The target was a late competence development ComFB family protein from unclassified Synechococcales, possibly a single domain of it.

Target sequence: MAKRAWINVMELLVAEEIERQLGQLAARKASFFKPEEVMTYALNRLAPLYASSARGLEMQESRARQEFAEPVRVAVRQGIAAVERDPLRHSTPIEIPEDENAQRALRVLQSILQNPSLDWDNLPTAVETALNDASQGKVSWRPRSLGRPGGDFDLSTGRRIRSRS

Starting nanobody, numbered sequentially: QVQLVESGGGLVQPGGSLRLSCAASRSIGGKYRLGWYRQAPGKERESVASHINDDILLYADSVKGRFTISRDNAKNTVYLQMNSLKPEDTAVYYCTTRFRYSRVRSWGQGTQVTVSS

Predicted starting complex, target first:
Amino acid sequence: MAKRAWINVMELLVAEEIERQLGQLAARKASFFKPEEVMTYALNRLAPLYASSARGLEMQESRARQEFAEPVRVAVRQGIAAVERDPLRHSTPIEIPEDENAQRALRVLQSILQNPSLDWDNLPTAVETALNDASQGKVSWRPRSLGRPGGDFDLSTGRRIRSRS
Amino acid sequence: QVQLVESGGGLVQPGGSLRLSCAASRSIGGKYRLGWYRQAPGKERESVASHINDDILLYADSVKGRFTISRDNAKNTVYLQMNSLKPEDTAVYYCTTRFRYSRVRSWGQGTQVTVSS
Repeated sequence: MAKRAWINVMELLVAEEIERQLGQLAARKASFFKPEEVMTYALNRLAPLYASSARGLEMQESRARQEFAEPVRVAVRQGIAAVERDPLRHSTPIEIPEDENAQRALRVLQSILQNPSLDWDNLPTAVETALNDASQGKVSWRPRSLGRPGGDFDLSTGRRIRSRS
Repeated sequence: QVQLVESGGGLVQPGGSLRLSCAASRSIGGKYRLGWYRQAPGKERESVASHINDDILLYADSVKGRFTISRDNAKNTVYLQMNSLKPEDTAVYYCTTRFRYSRVRSWGQGTQVTVSS
């Protein structure tokens, strides 16, 4: 995973305020709240303050505490109230998009190798097996262009290459 | 409170490397923000590296690409790897921690780094 070299300092202030306000509730009531839901609500109501260096972090965090403490307090209070009013709320975490291109590529490889069980853990072995099989003449692969009748693999339908005896 | 002890400072030639260590008296897991500050004689203490969590690392512009902050949770230790050291890196280096949302920081006593021909 690539490390993030920047931060919205309002994340820090909001997290602190969530802990403060939930800590003022009875423990049983506080346990009903998922902090990430309150965090998301509050951050959407606040202007961001970004930092990309250690000095920038120090400066922007200090500025945020001096200038935006009240807006943060209000946004967190409103987030708690919003979450409390919606007990049927569906809380599906936002997936990190990095996997979309990888998942698409994996699905294509599953089709090419005709291996629906292919995953990232077994990919190197599956590729080695396919290359070894091809070098020994056990399988044949054809380009995606399938204009000839009776080709070994039809990518448009996903049908297996019929082995030759 | 977390007690912090720095080590690994010393005298080094320009272009050399040092690795500072900071031993913590208790677990410094994912809820702790970690950092290194430095103070040269006659200058204000400045933030050198900030470890918000394992995914978010920030550095002073003067040390980017040369310094790396890291931690080893099994050893409760924070590190600062310093490469390509320059005379202007000469300072007392301080390790600091705070609970992620706390305004109270713990500080070490510091370790001297001197970069000199």

All structures and effects of sequence changes were inferred from computational predictions, not measured.

The first mutant, I56N+L58Y, altered CDR2, where I56 packed against target R4 and I7, and L58 against target A5, S52 and S53. In predicted binding, it was a large step backward from the starting design. No reliable complex emerged, perhaps because polar asparagine and bulky tyrosine suited these close contacts less well than aliphatic side chains.

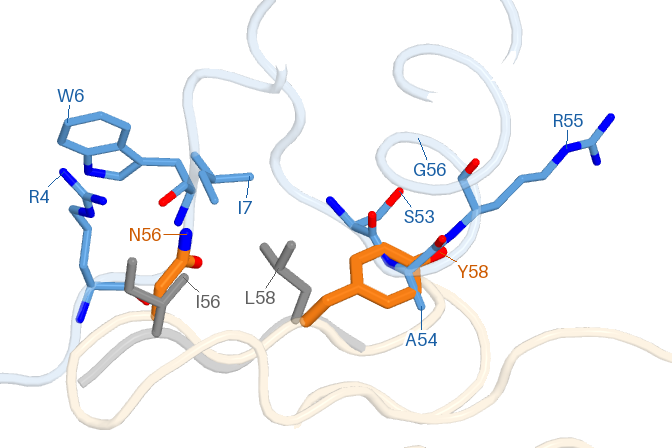
I56N+L58Y near target R4, W6, I7 and S53, with old side chains gray, new ones orange and target residues blue. The close-ups each come from a single predicted structure, whose polar contacts are dashed; the discussion ignores those that don't recur across predictions.

R33H+L57E replaced a CDR1 arginine that paired with target E61 and a CDR2 leucine that lay against target K3 and hydrogen-bonded, backbone to backbone, with R4. It was predicted to roughly preserve affinity and was not adopted. In a shifted pose, H33 only grazed target L12, while E57 kept the leucine's contacts and binder R103 settled against target R65. The salt bridge appeared dispensable here, although these accompanying changes may have compensated.

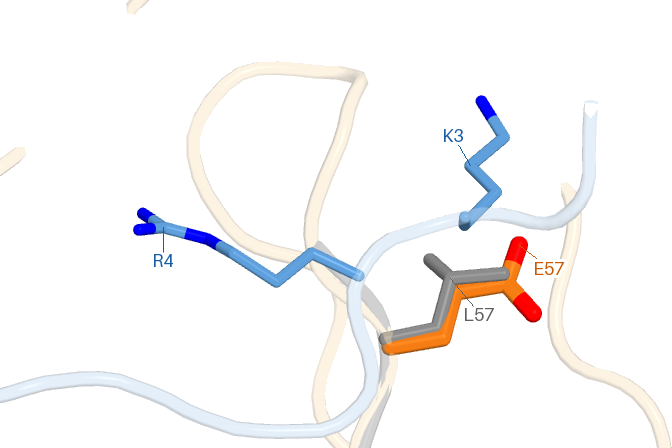
L57E beside target K3 and R4.

G30S+N53S changed CDR1 and CDR2 residues that had no persistent target contact. The computed result was a gain, and the mutant became the running best. Neither serine formed a steady contact, so the interface offered no direct explanation.

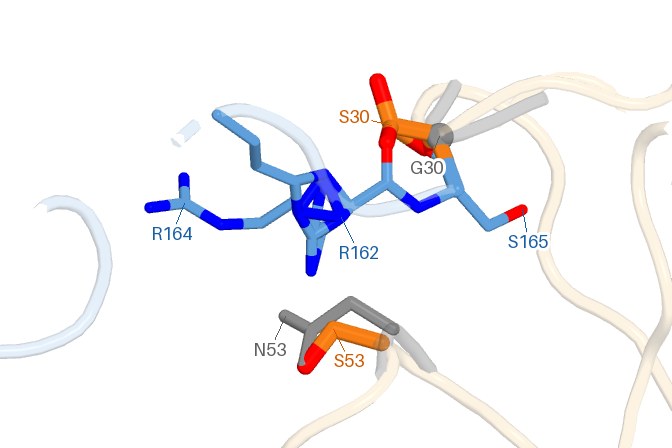
G30S+N53S with target R162, R164 and S165.

In Y32L+D55E, the CDR1 tyrosine had no lasting target contact, whereas the CDR2 aspartate shared a backbone hydrogen bond with target R4. Modelled binding regressed sharply from the running best. E55 retained the bond and L32 remained out of contact, but binder L58 lost target A51 and binder R100 lost its salt bridge to target E19. Either replacement may have disturbed the loops indirectly.

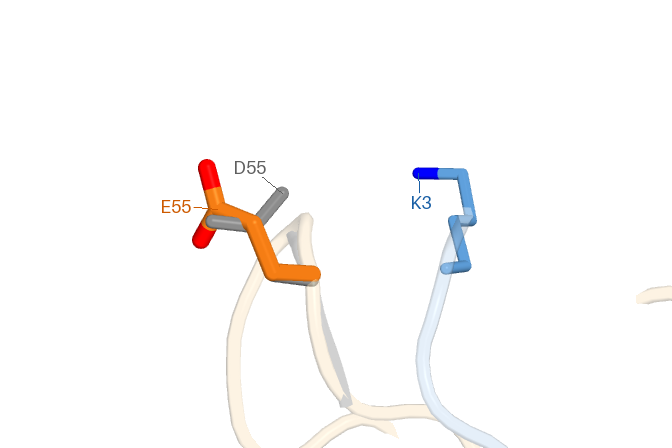
D55E beside target K3.

S30Y+Y101N replaced a non-contacting CDR1 serine and a CDR3 tyrosine resting on the helical target residues E16 and E19. For predicted binding, this was a major setback. The pose moved: N101 touched target E16 and hydrogen-bonded to R65 but no longer reached E19, and binder L58 left target A51. Y30 made no steady contact. Reduced coverage of the helix was one possible cause.

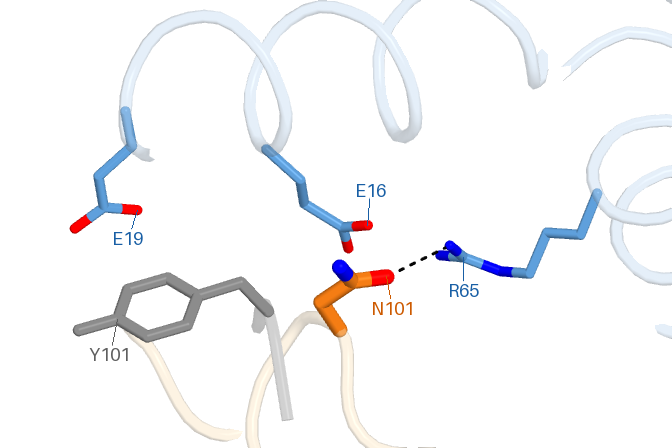
Y101N among target E16, E19 and R65.

I52N+L58I altered CDR2, where I52 contacted target I7 and L57, and L58 contacted target I7, A51, S52 and S53. Compared with the running best, it was expected to reduce affinity greatly. No dependable pose was found. Placing an amide against a hydrophobic patch was plausibly costly, though the replacements could not be judged separately.

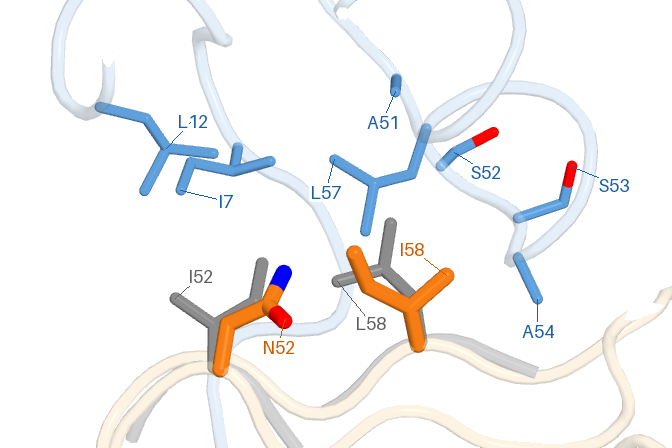
I52N+L58I near target I7, S52, S53 and L57.

I52V+L57Y shortened the same isoleucine and enlarged the binder leucine that met target K3 and R4. The prediction was a heavy loss. The complex could not be placed with confidence. Since glutamate had been accommodated at position 57, the aromatic ring or the reduced packing at 52 seemed likelier causes than the absence of leucine itself.

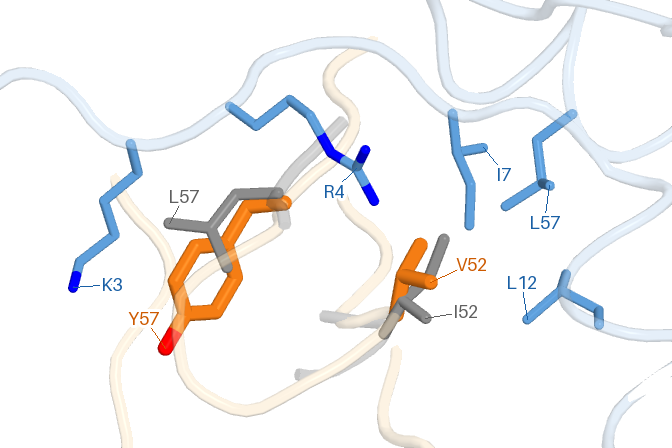
I52V+L57Y near target K3, R4, I7 and L57.

G29E+R33Q changed a non-contacting CDR1 glycine and the arginine that paired with target E61 near the like-charged R65. Computed binding fell far below the running best. E29 found no steady partner and Q33 merely brushed target L12. Binder L58 exchanged target A51 for L57, and binder R103 gained a salt bridge to target E16. Because the R33H mutant had also lacked the E61 bridge, its loss was an incomplete explanation; removing a flexible glycine may have contributed.

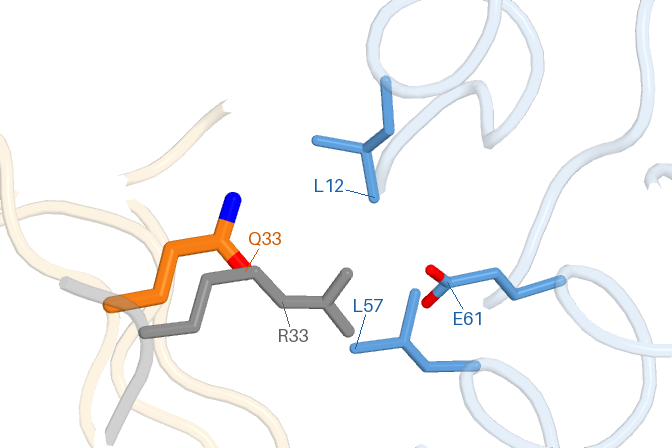
R33Q near target L12, L57 and E61.

S50V+L58I replaced a CDR2 serine that scarcely reached target A54 and L57, along with the leucine spanning target I7 and A51 to S53. In predicted binding, it was an improvement and became the running best. With the pose adjusted, V50 packed against target L57, which binder I52 relinquished, and I58 lay against target A5, W6 and S53. Branched nonpolar side chains apparently suited this surface. The result also cast suspicion on I52N in the earlier mutant containing L58I.

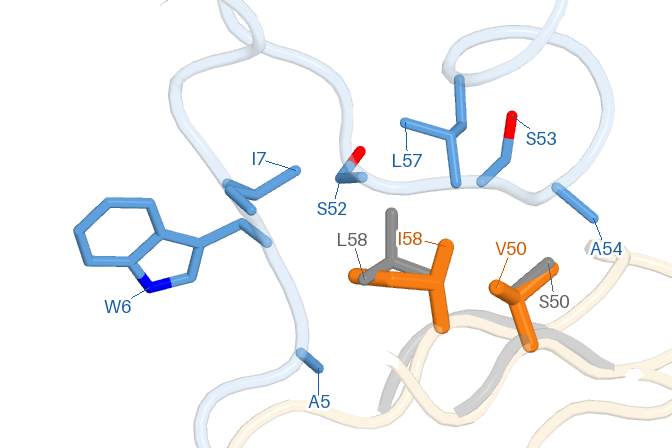
S50V+L58I against target A5, W6, S53 and L57.

I52V+R98T shortened the isoleucine on target I7 and removed a CDR3 arginine that paired with target E61 close to R65. It was predicted to reduce affinity relative to the running best. V52 still touched target I7 and binder R103 gained contact with target R65, but T98 had no stable partner. The missing salt bridge was a likely cause, although both mutants carrying I52V had fared poorly.

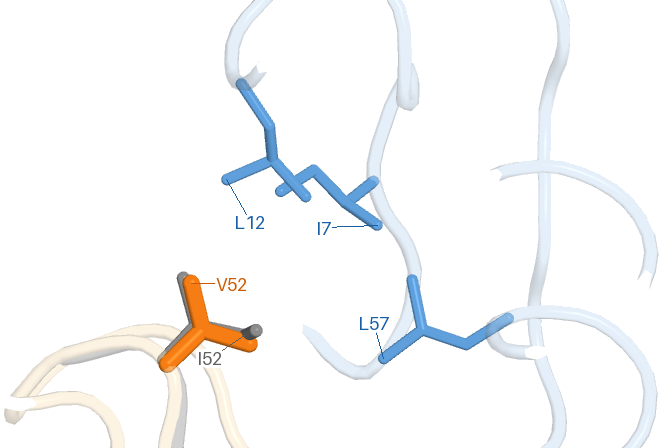
I52V near target I7, L12 and L57.

V50I+Y59W enlarged the CDR2 valine on target L57 and the tyrosine whose backbone bonded to that of target A54. The modelled outcome was a loss. I50 reached target A54 as well as L57, and W59 kept the backbone bond. The contacts did not account for the decline, though the added bulk may have fitted poorly.

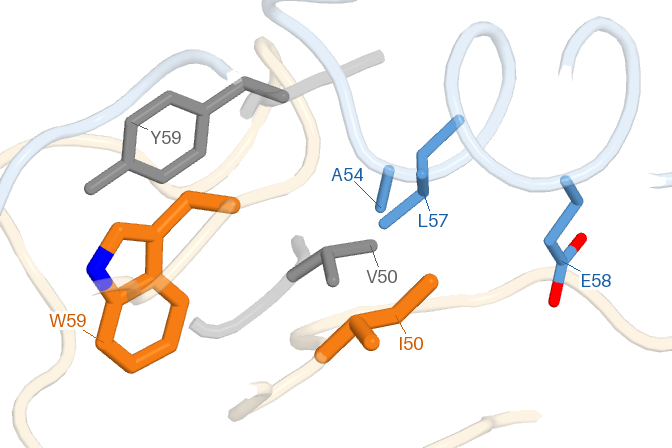
V50I+Y59W beside target A54, L57 and E58.

D55N+Y59R replaced CDR2 residues that made backbone hydrogen bonds to target R4 and A54, respectively. Predicted binding dropped steeply from the running best. No credible pose remained. Both replacements made the binder more positive, which may have been unfavorable for a loop running alongside target K3 and R4.

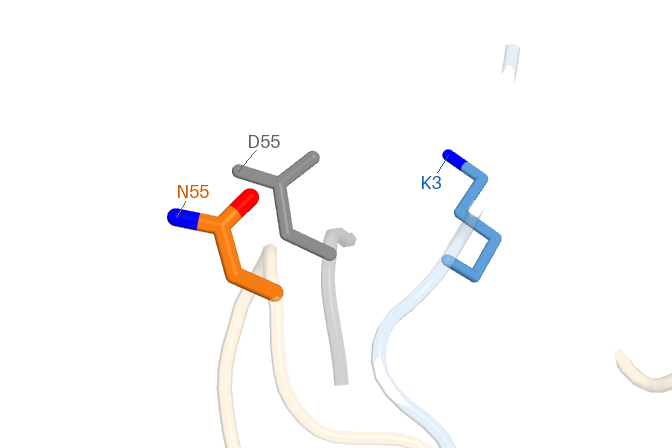
D55N beside target K3.

R100Y+Y101A changed CDR3, where R100 formed a salt bridge with target E19 and Y101 rested on target E16 and E19. In computed binding, this was a step forward, and it became the running best. The pose shifted so that Y100 covered target L12, A15 and E16, while A101 packed against target L12 and L13 and hydrogen-bonded through its backbone to R65. Binder K31, I58 and F99 gained contacts with target E19, I7 and E16, respectively, and binder R33 no longer lay near target R65. Moving the ring one position earlier probably let the loop cover the helix's hydrophobic face, a benefit that Y101N, with R100 still present, had not offered.

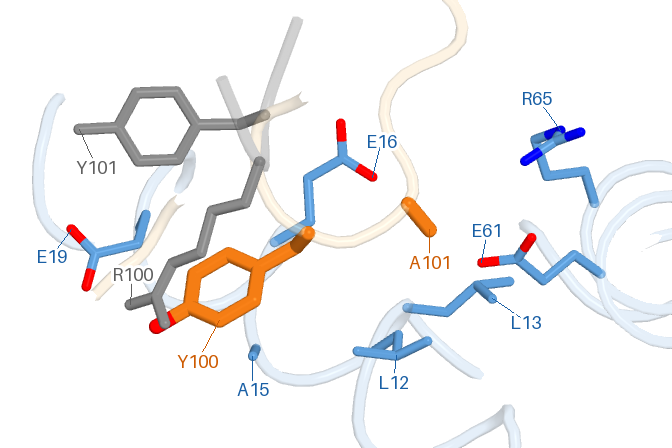
R100Y+Y101A among target L12, L13, A15, E16, E19 and R65.

A101K+S102Y replaced that alanine on target L12 and L13 and the neighboring serine, whose backbone bonded to target E16. Against the running best, it was expected to weaken binding severely. The model gave no trustworthy arrangement, suggesting that this closely fitted turn lacked room for one or both larger side chains.

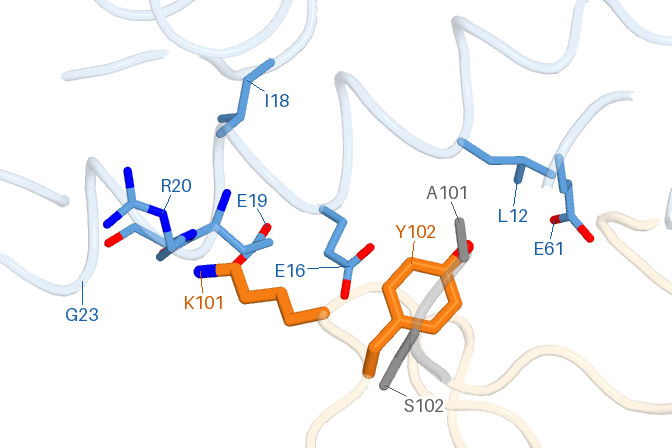
A101K+S102Y near target L12, E16, E19 and E61.

D55S+I58F altered the CDR2 aspartate bonded to the backbone of target R4 and the isoleucine on target W6, I7 and S53. The prediction was a large loss. S55 kept its bond, and F58 spread across target A5 to I7, S52 to A54 and L57. However, the pose moved, and binder L57, Y59 and K64 lost their hydrogen bonds to the backbone of target R4, A54 and S52, respectively. The ring may have wedged the chains apart, although every mutant replacing D55 had also declined sharply.

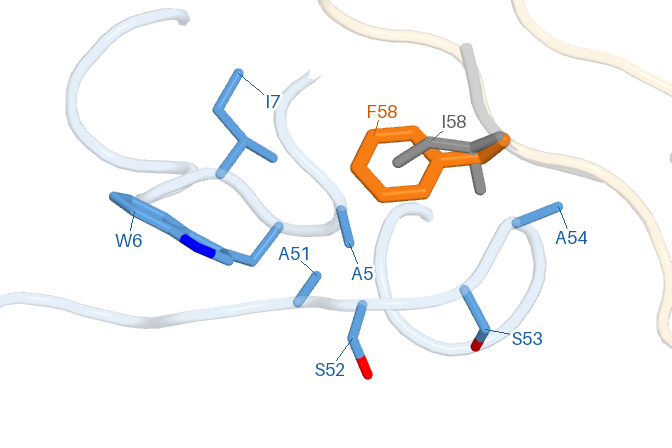
I58F among target A5, W6, I7, S52, S53 and A54.

Y59A+F99W trimmed the CDR2 tyrosine bonded to the backbone of target A54 and enlarged the CDR3 phenylalanine on target E16 and E19. Modelled binding regressed from the running best. Both positions kept these contacts in a shifted pose, leaving the cause unclear.

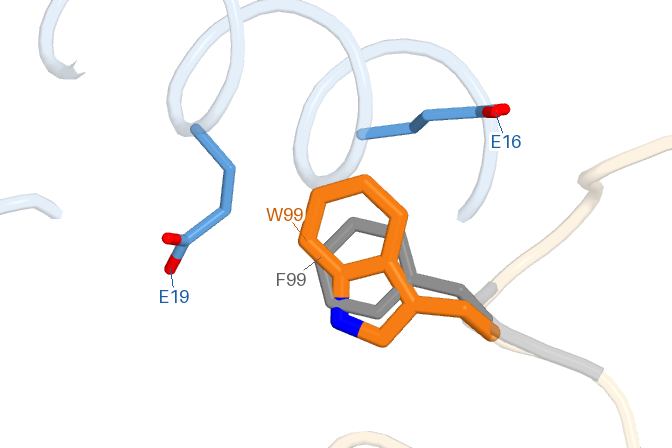
F99W beside target E16 and E19.

The best design overall carried G30S+S50V+N53S+L58I+R100Y+Y101A. It was predicted to bind far better than the starting nanobody, with a confidently modelled interface.

Final sequence: QVQLVESGGGLVQPGGSLRLSCAASRSIGSKYRLGWYRQAPGKERESVAVHISDDILIYADSVKGRFTISRDNAKNTVYLQMNSLKPEDTAVYYCTTRFYASRVRSWGQGTQVTVSS

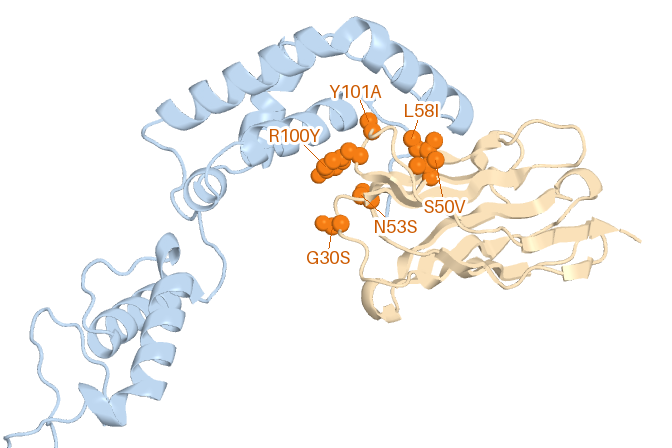
The final complex, with the target pale blue, the binder pale orange and side chains differing from the start as orange spheres.

Taken together, the predictions favored a CDR2 held against the target's loops by backbone hydrogen bonds, from binder D54 to target K3, D55 and L57 to R4, and Y59 to A54, with framework K64 bonding to target S52. Medium-sized aliphatic side chains suited the adjoining surface: V50 on target L57, I52 on I7 and L12, I56 on R4, and I58 on W6, I7 and S53. In CDR3, the preferred arrangement placed aromatic F99 and Y100 over the target helix from L12 to E19, followed by small A101 and S102. Around these, binder K31 paired with target E19, R33 and R98 paired with target E61, and framework Y37 and S47 met target E58.

The predictions disfavored mutants with aromatic rings at binder position 58, polar replacements at 52 or 56, large residues at 101 and 102 together, or any tested substitute for D55 or Y59. Because replacements were always made in pairs, these preferences applied to combinations more securely than to single residues. Overall, the models favored close nonpolar packing that preserved the backbone hydrogen bonds over added bulk.